The target is the Gll0323 protein from Gloeobacter.

Target sequence: MLTVDEQKHPIYYLLFDGTPTAQDTEAHLASWERWLSEGESFGVIQRQVGVEAGEGKPPKEGHKLEVDFFRRNRPRIAGLCFGVAVVLDSEAMLDKWQPLAAKAIENMVGCTGRAFGTVAEAVQWLEERQIAAPPIEAAPGEHR

Starting nanobody, numbered sequentially: EVQLVESGGGLVQAGGSLRLSCVASGIDSDEFFFAWYRQPPGNERDWVATIIDDYTVYADSVKGRFTVSRDNAKNTLYLQMNSLEPEDTATYYCWDEFNGIWGQGTLVTVSS

This is the structural model for those sequences.
Amino acid sequence: MLTVDEQKHPIYYLLFDGTPTAQDTEAHLASWERWLSEGESFGVIQRQVGVEAGEGKPPKEGHKLEVDFFRRNRPRIAGLCFGVAVVLDSEAMLDKWQPLAAKAIENMVGCTGRAFGTVAEAVQWLEERQIAAPPIEAAPGEHR
Amino acid sequence: EVQLVESGGGLVQAGGSLRLSCVASGIDSDEFFFAWYRQPPGNERDWVATIIDDYTVYADSVKGRFTVSRDNAKNTLYLQMNSLEPEDTATYYCWDEFNGIWGQGTLVTVSS
């Protein structure tokens, strides 16, 4: 099950609870498309719960759809997404995967990425990146 | 078109060593993001190791015994397996994370 929380705009929160379904993959990519279409800079927090930590299972059926989406949208993501933070709930998972996380996110999504042990750390990091991001200039003549 | 072909599987006694190869063709990126998985008889595929460029990470069950490496000139991924145990018996698959493609697999049988 995927939960999408946009209350801390422009930092969006994705919670995957258990093995993602085809509907979860569709909702995931629809959310990315909506954020990219808005044309404003954003950050993403991604967290996975409800699966065993430490030993990976084979990639899900939706993996190819996600790869195709992110590859197709690399220029849009590079221009608008100021970061993706992955939250790894266990110290064992964080120790194992944190050295690779930035490389994995850059390769798969196409933006700066980092792993954290808590949502609070992820938020703080993304807020720092939001401040450093170049402003998106308004089109001439837009005043209201 | 990206294709992956594993080789090097076979029968080996417990305590022995084996080196698997995964030859990749049609690669269109400088990025190197691959994994090894294995499927024991009658079970699902389990993760073994991941390599991103020069960074590697291993499943706890194989850490210290297995080593992933690559040869960029040959577009080849290797899995060196030492101190093999009967529990390592499986079909081994390489996985191209970036393109979402599996190889056809190579069988490793470890006898006691």
């Amino acid at each position: 099950m995927l939960t999408v929380d946009e209350q801390k705009h422009p930092i969006y929160y994705l919670l995957f609870d258990g093995t993602p379904t085809a509907q979860d993959t569709e909702a995931h990519l629809a959310s990315w498309e909506r954020w990219l279409s808005e044309g404003e800079s954003f950050g993403v927090i991604q967290r996975q719960v409800g699966v065993e930590a430490g030993e990976g299972k084979p990639p899900k059926e939706g993996h190819k759809l996600e790869v195709d989406f992110f590859r197709r949208n690399r220029p849009r993501i590079a221009g608008l997404c100021f970061g993706v933070a992955v939250v790894l709930d266990s110290e064992a998972m964080l120790d194992k995967w944190q050295p690779l996380a930035a490389k994995a996110i850059e390769n798969m999504v196409g933006c700066t990425g980092r792993a954290f042990g808590t949502v609070a750390e992820a938020v703080q990091w993304l807020e720092e990146r939001q401040i450093a991001a170049p402003p998106i200039e308004a089109a001439p003549g837009e005043h209201r | 078109e990206v294709q992956l072909v594993e080789s090097g599987g076979g029968l080996v006694q417990a305590g022995g060593s084996l080196r698997l190869s995964c030859v990749a063709s049609g690669i269109d990126s400088d990025e190197f993001f691959f994994a090894w998985y294995r499927q024991p008889p009658g079970n699902e595929r389990d993760w073994v190791a991941t390599i991103i460029d020069d960074y590697t990470v291993y499943a706890d069950s194989v850490k210290g015994r297995f080593t992933v490496s690559r040869d960029n000139a040959k577009n080849t991924l290797y899995l060196q397996m030492n101190s093999l145990e009967p529990e390592d018996t499986a079909t081994y698959y390489c996985w191209d994370e970036f393109n979402g493609i599996w190889g056809q697999g190579t069988l490793v049988t470890v006898s006691s």

All structures and binding effects here are computed predictions, not experimental measurements.

The first candidate puts alanine in place of Asp53 and leucine in place of Tyr55 in the binder's CDR2, and is predicted to leave binding about the same. Ala53 gives up a salt bridge to target Lys103, while Leu55 keeps only the tyrosine's contact with target Leu100. The bridge seems dispensable in this pairing. The starting design remains the running best.

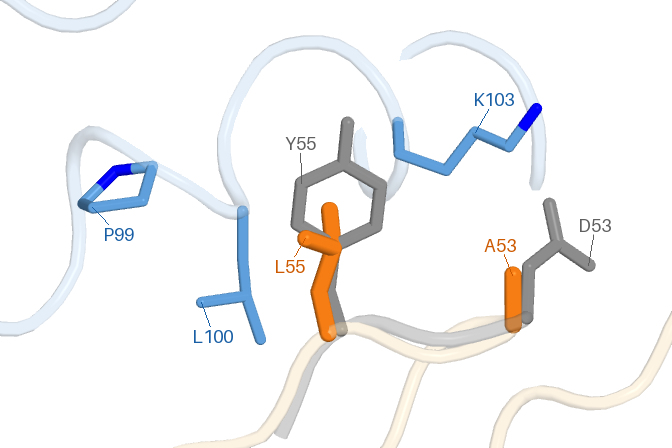
Leu55 and Ala53 near target Pro99, Leu100 and Lys103, with old side chains gray, new ones orange and target residues blue. In every panel, a dashed line is a polar contact in that particular model; some don't hold up in repeat predictions, and the text doesn't count them.

Serine in place of Asp53, with tyrosine in place of Phe98 in CDR3, is predicted to weaken binding greatly. Phe98 lies against target Arg71 and Asn107, but the variant has no reliable placement. Since alanine was tolerated at 53, the tyrosine's added hydroxyl is a tentative suspect.

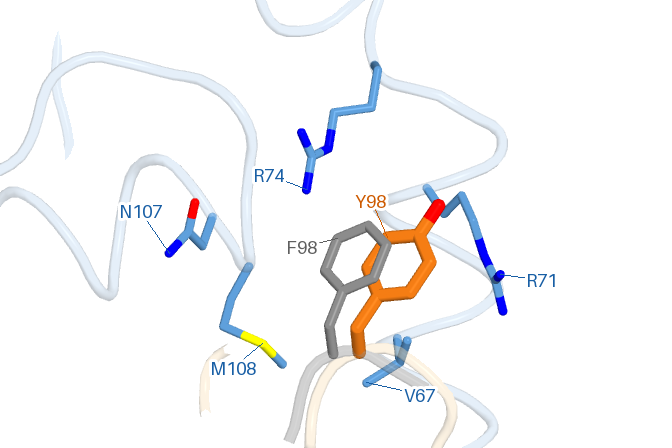
Tyr98 overlaid on the earlier pose, near target Arg71, Asn107 and Met108.

With glycine in place of Ala59 in CDR2 and lysine in place of Trp95 in CDR3, predicted binding weakens sharply. The binding geometry becomes uncertain. Ala59 only grazes target Lys96, whereas Trp95 rests on target Pro59 and His63, rings that a flexible, charged lysine would probably cover poorly.

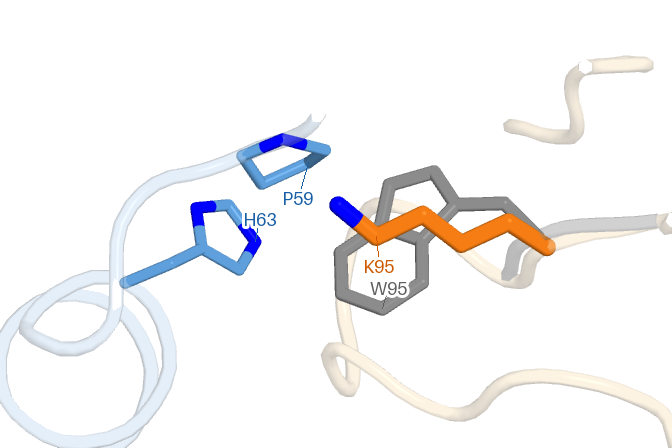
Lys95 overlaid on the earlier pose, near target Pro59 and His63.

Leucine in place of Phe33 in CDR1, plus glutamate in place of Asp53, is predicted to weaken binding. Glutamate keeps the charge, but leucine removes a ring that spans target Ala104, Asn107 and Met108. Without a dependable pose, the cause stays open.

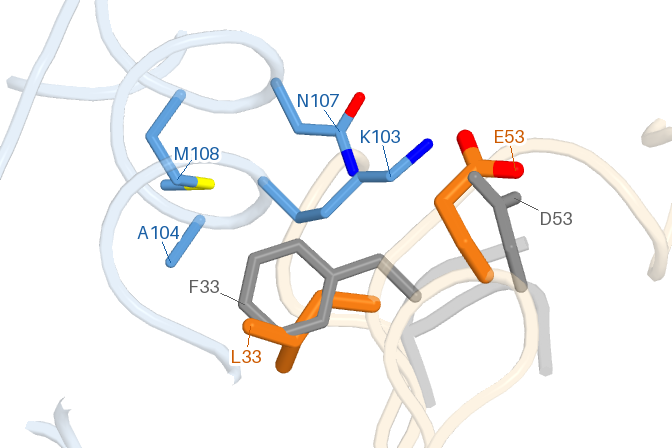
Glu53 and Leu33 overlaid on the earlier pose, near target Lys103, Ala104, Asn107 and Met108.

Next come tryptophan in place of Thr50 in CDR2 and glutamate in place of Phe98, which are predicted to weaken binding. Trp50 keeps the contact with target Trp97 and reaches target Leu100. Glu98 makes a backbone hydrogen bond with target Arg71 but loses the phenylalanine's packing, which may outweigh those gains.

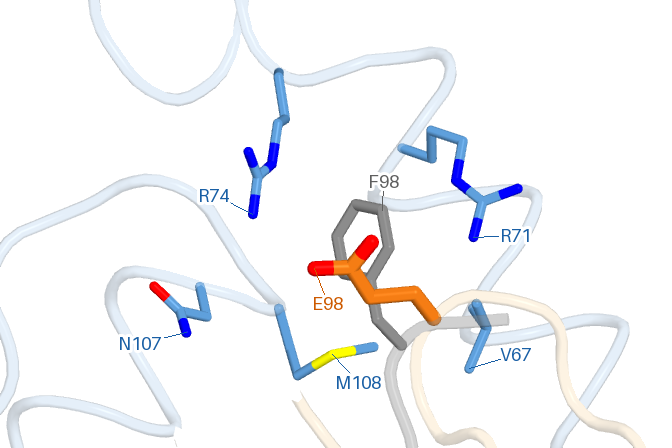
Glu98 near target Arg71, Arg74 and Asn107.

Tryptophan in place of Asp53 and phenylalanine in place of Trp95 are predicted to weaken binding severely. No trustworthy pose emerges. Bulk beside target Lys103 could be responsible, as could a smaller ring over target Pro59 and His63.

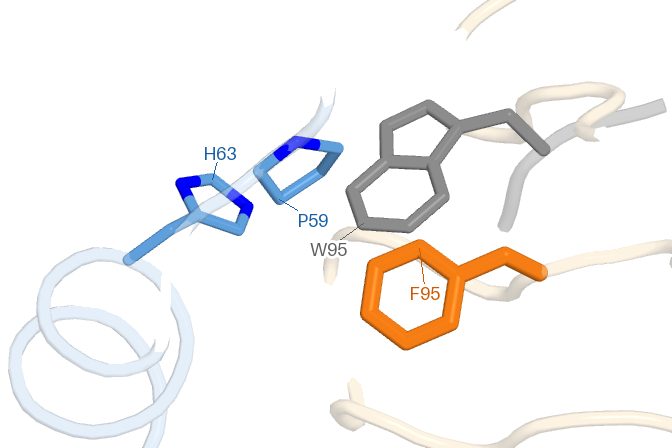
Phe95 near target Pro59 and His63.

For threonine in place of Ile52 in CDR2 and glutamine in place of Glu97 in CDR3, the prediction is much weaker binding. Ile52 sits against target Leu100, Lys103 and Ala104, a largely nonpolar surface that may not suit a hydroxyl. Glu97 contacts target Met108 and makes a backbone hydrogen bond with target His63. The new contacts cannot be placed with confidence.

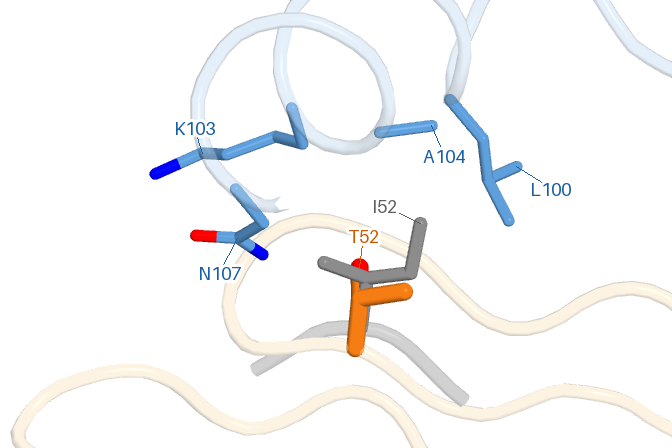
Thr52 overlaid on the earlier pose, near target Leu100, Lys103 and Ala104.

Histidine in place of Glu31 and asparagine in place of Phe33, both in CDR1, are predicted to weaken binding. Both new residues hydrogen-bond to target Asn107, but the ring's contacts with target Ala104 and Met108 disappear. Polar bonds seem a poor substitute for that nonpolar cover.

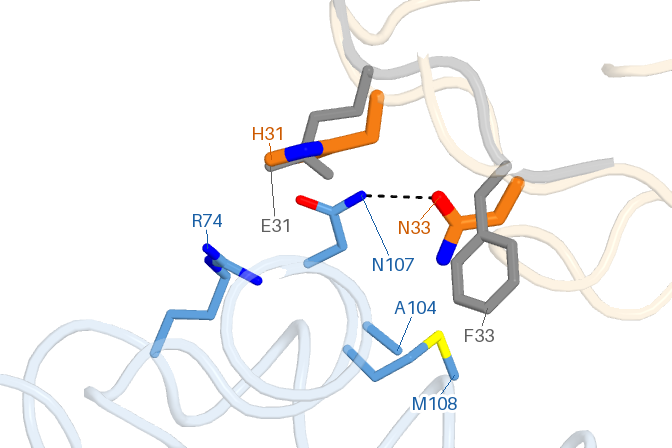
Asn33 and His31 near target Arg74, Ala104, Asn107 and Met108.

Pairing tyrosine in place of Phe33 with leucine in place of Ala59 is predicted to weaken binding greatly. Both edits add bulk, and the tyrosine brings a hydroxyl toward target Ala104 and Met108. Crowding is plausible, though the pose is too uncertain to show it.

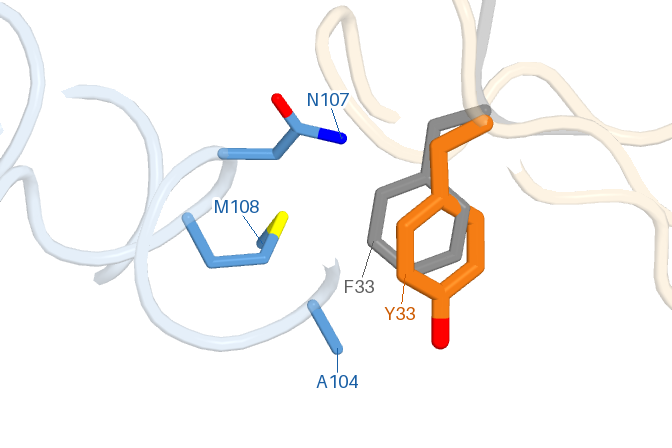
Tyr33 overlaid on the earlier pose, near target Ala104, Asn107 and Met108.

Methionine in place of Phe33, with glycine in place of Asn99 in CDR3, weakens predicted binding. Met33 holds on to target Met108 but loses Ala104 and Asn107, and Gly99 drops a hydrogen bond to target Arg71. Either loss could contribute.

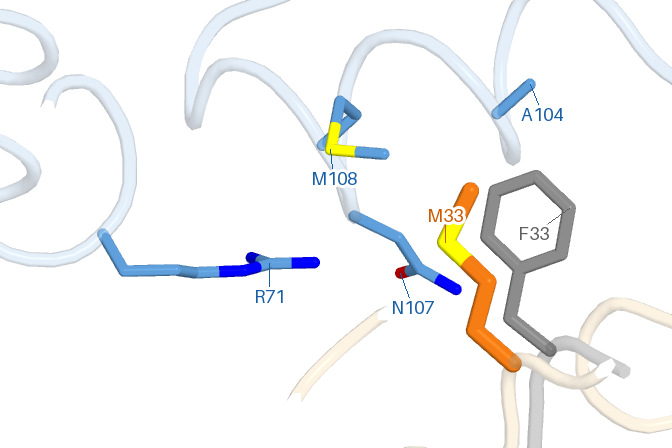
Met33 near target Arg71, Ala104, Asn107 and Met108.

Glutamate in place of Tyr55 and methionine in place of Phe98 are predicted to strengthen binding. Glu55 still lies against target Leu100 and Lys103, and its charge may suit the lysine-rich surroundings. Met98 makes a backbone hydrogen bond with target Arg71 and, unlike Glu98, keeps the packing on target Asn107. Binder Asn99 loses its bond to Arg71, while binder Tyr58 gains a backbone hydrogen bond with target Lys96. The credit cannot be divided, and both edits enter the running best.

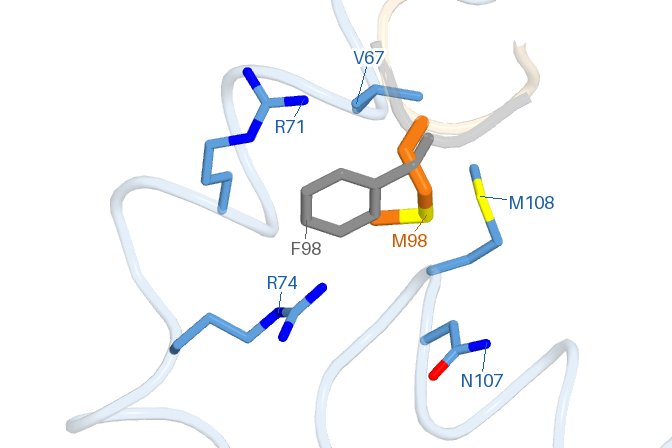
Met98 near target Arg71, Asn107 and Met108.

With leucine in place of Glu31 and serine in place of Thr56 in CDR2, predicted binding is essentially unchanged. Leu31 stays against target Asn107 but forfeits the salt bridge that Glu31 makes with target Arg74 in the running best. Ser56 loses a marginal touch on target Leu100. Neither contact looks essential, and the edits are not kept.

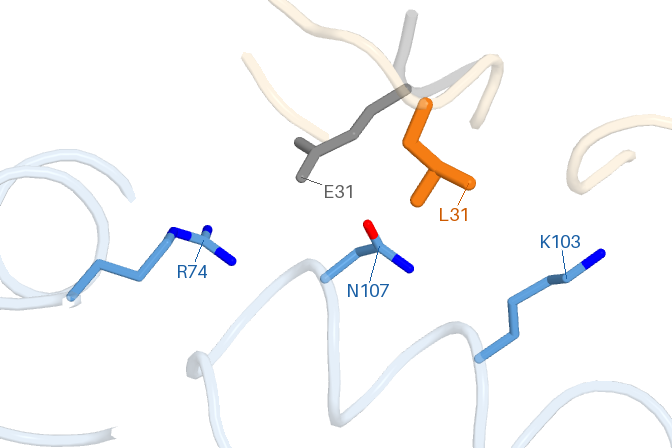
Leu31 near target Arg74, Lys103 and Asn107.

Aspartate in place of Phe33 and asparagine in place of Val57 in CDR2 are predicted to weaken binding drastically. The nanobody shifts to another pose, with Asp33 hydrogen-bonded to target His63 and Asn57 against target Asn107. The old side chains covered target Ala104 and Met108, and target Lys96, Trp97 and Leu100, respectively. Making both polar probably removes support for the original arrangement.

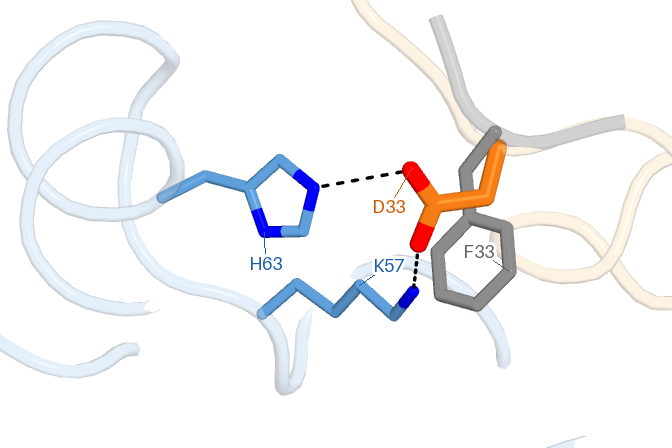
Asp33 near target Lys57 and His63, with the old binder overlaid on the new pose.

Valine in place of Thr56, together with valine in place of Gly100 in CDR3, is predicted to strengthen binding. Position 56 still only brushes target Leu100. Gly100 hardly reached target His63, whereas Val100 nestles against His63, Lys64 and Val67. Filling that space is the likelier explanation, although neighboring contacts also shift. Both valines join the running best.

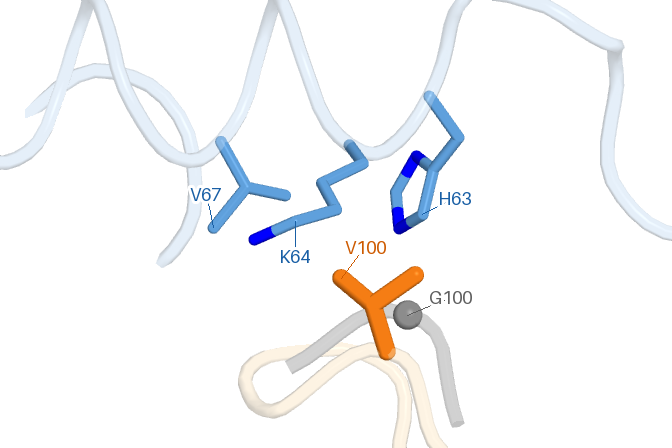
Val100 near target His63, Lys64 and Val67.

The prediction for leucine in place of Phe33 and glycine in place of Asp53 is weaker binding. Leu33 keeps target Ala104 but loses Asn107, and Gly53 gives up both packing and the salt bridge with target Lys103. Binder Glu31 also loses its bridge to target Arg74. Several modest losses may add up.

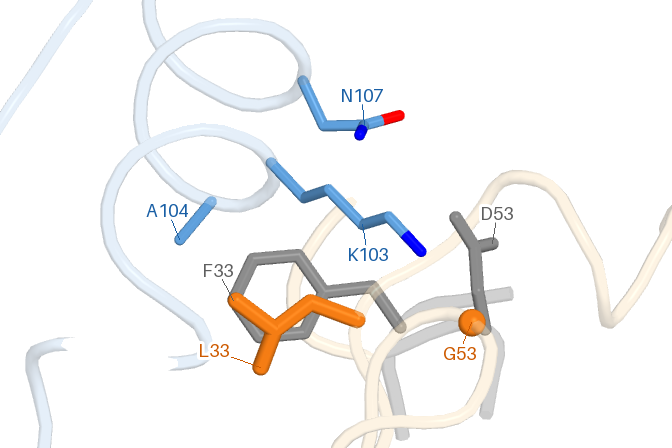
Leu33 and Gly53 near target Lys103, Ala104 and Asn107.

Valine in place of Ile52 and alanine in place of Val57 are predicted to strengthen binding. Val52 retains the contacts with target Leu100, Lys103 and Ala104, while Ala57 keeps target Trp97 and Leu100 and releases Lys96. Unlike the earlier threonine and asparagine, these smaller residues stay nonpolar. They may let CDR2 settle more comfortably, since binder Thr50 regains target Trp97 and binder Glu55 reaches target Pro99, but the contacts alone do not explain the gain. Both edits are kept.

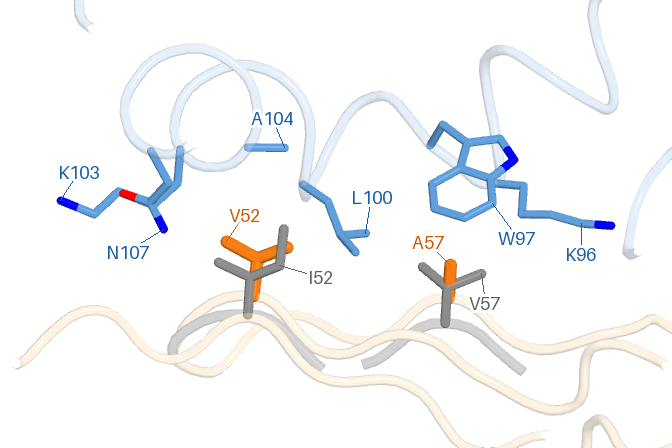
Val52 and Ala57 near target Lys96, Trp97, Leu100, Lys103 and Ala104.

That candidate is the best overall, carrying Val52, Glu55, Val56, Ala57, Met98 and Val100. It is predicted to bind far more strongly than the start, with a confidently modelled interface.

Final sequence: EVQLVESGGGLVQAGGSLRLSCVASGIDSDEFFFAWYRQPPGNERDWVATIVDDEVAYADSVKGRFTVSRDNAKNTLYLQMNSLEPEDTATYYCWDEMNVIWGQGTLVTVSS

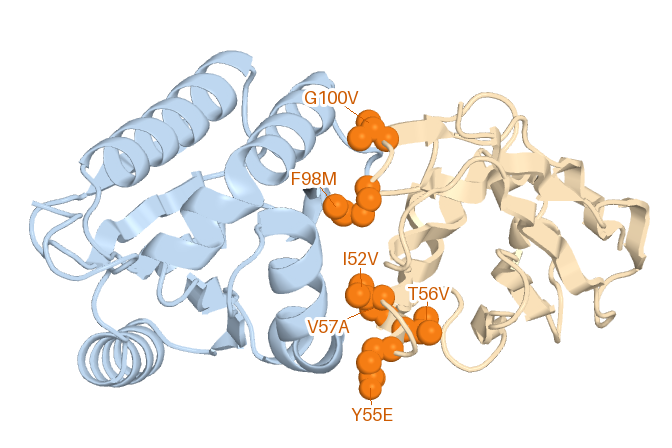
The final complex, with the target pale blue, the binder pale orange and side chains that differ from the start as orange spheres.

For this target, the predictions favor compact nonpolar side chains at binder positions 52 and 57, over target Trp97, Leu100 and Ala104. They also favor valine at 100 against target His63, Lys64 and Val67, methionine at 98 beside target Asn107 and Met108, and glutamate at 55 near target Pro99 and Leu100. Because edits came in pairs, each preference is an inference.

The predictions also support keeping binder Phe33 and Trp95, since every candidate replacing either fared worse. Binder Glu97 and the framework residues Tyr37, Arg45, Trp47, Asp60 and Trp102 complete much of the interface, though the framework was never varied. The salt bridges from binder Glu31 and Asp53 look more negotiable. The main things to avoid appear to be polar residues at 33, 52 and 57, tyrosine or glutamate at 98, and trading nonpolar packing for extra hydrogen bonds.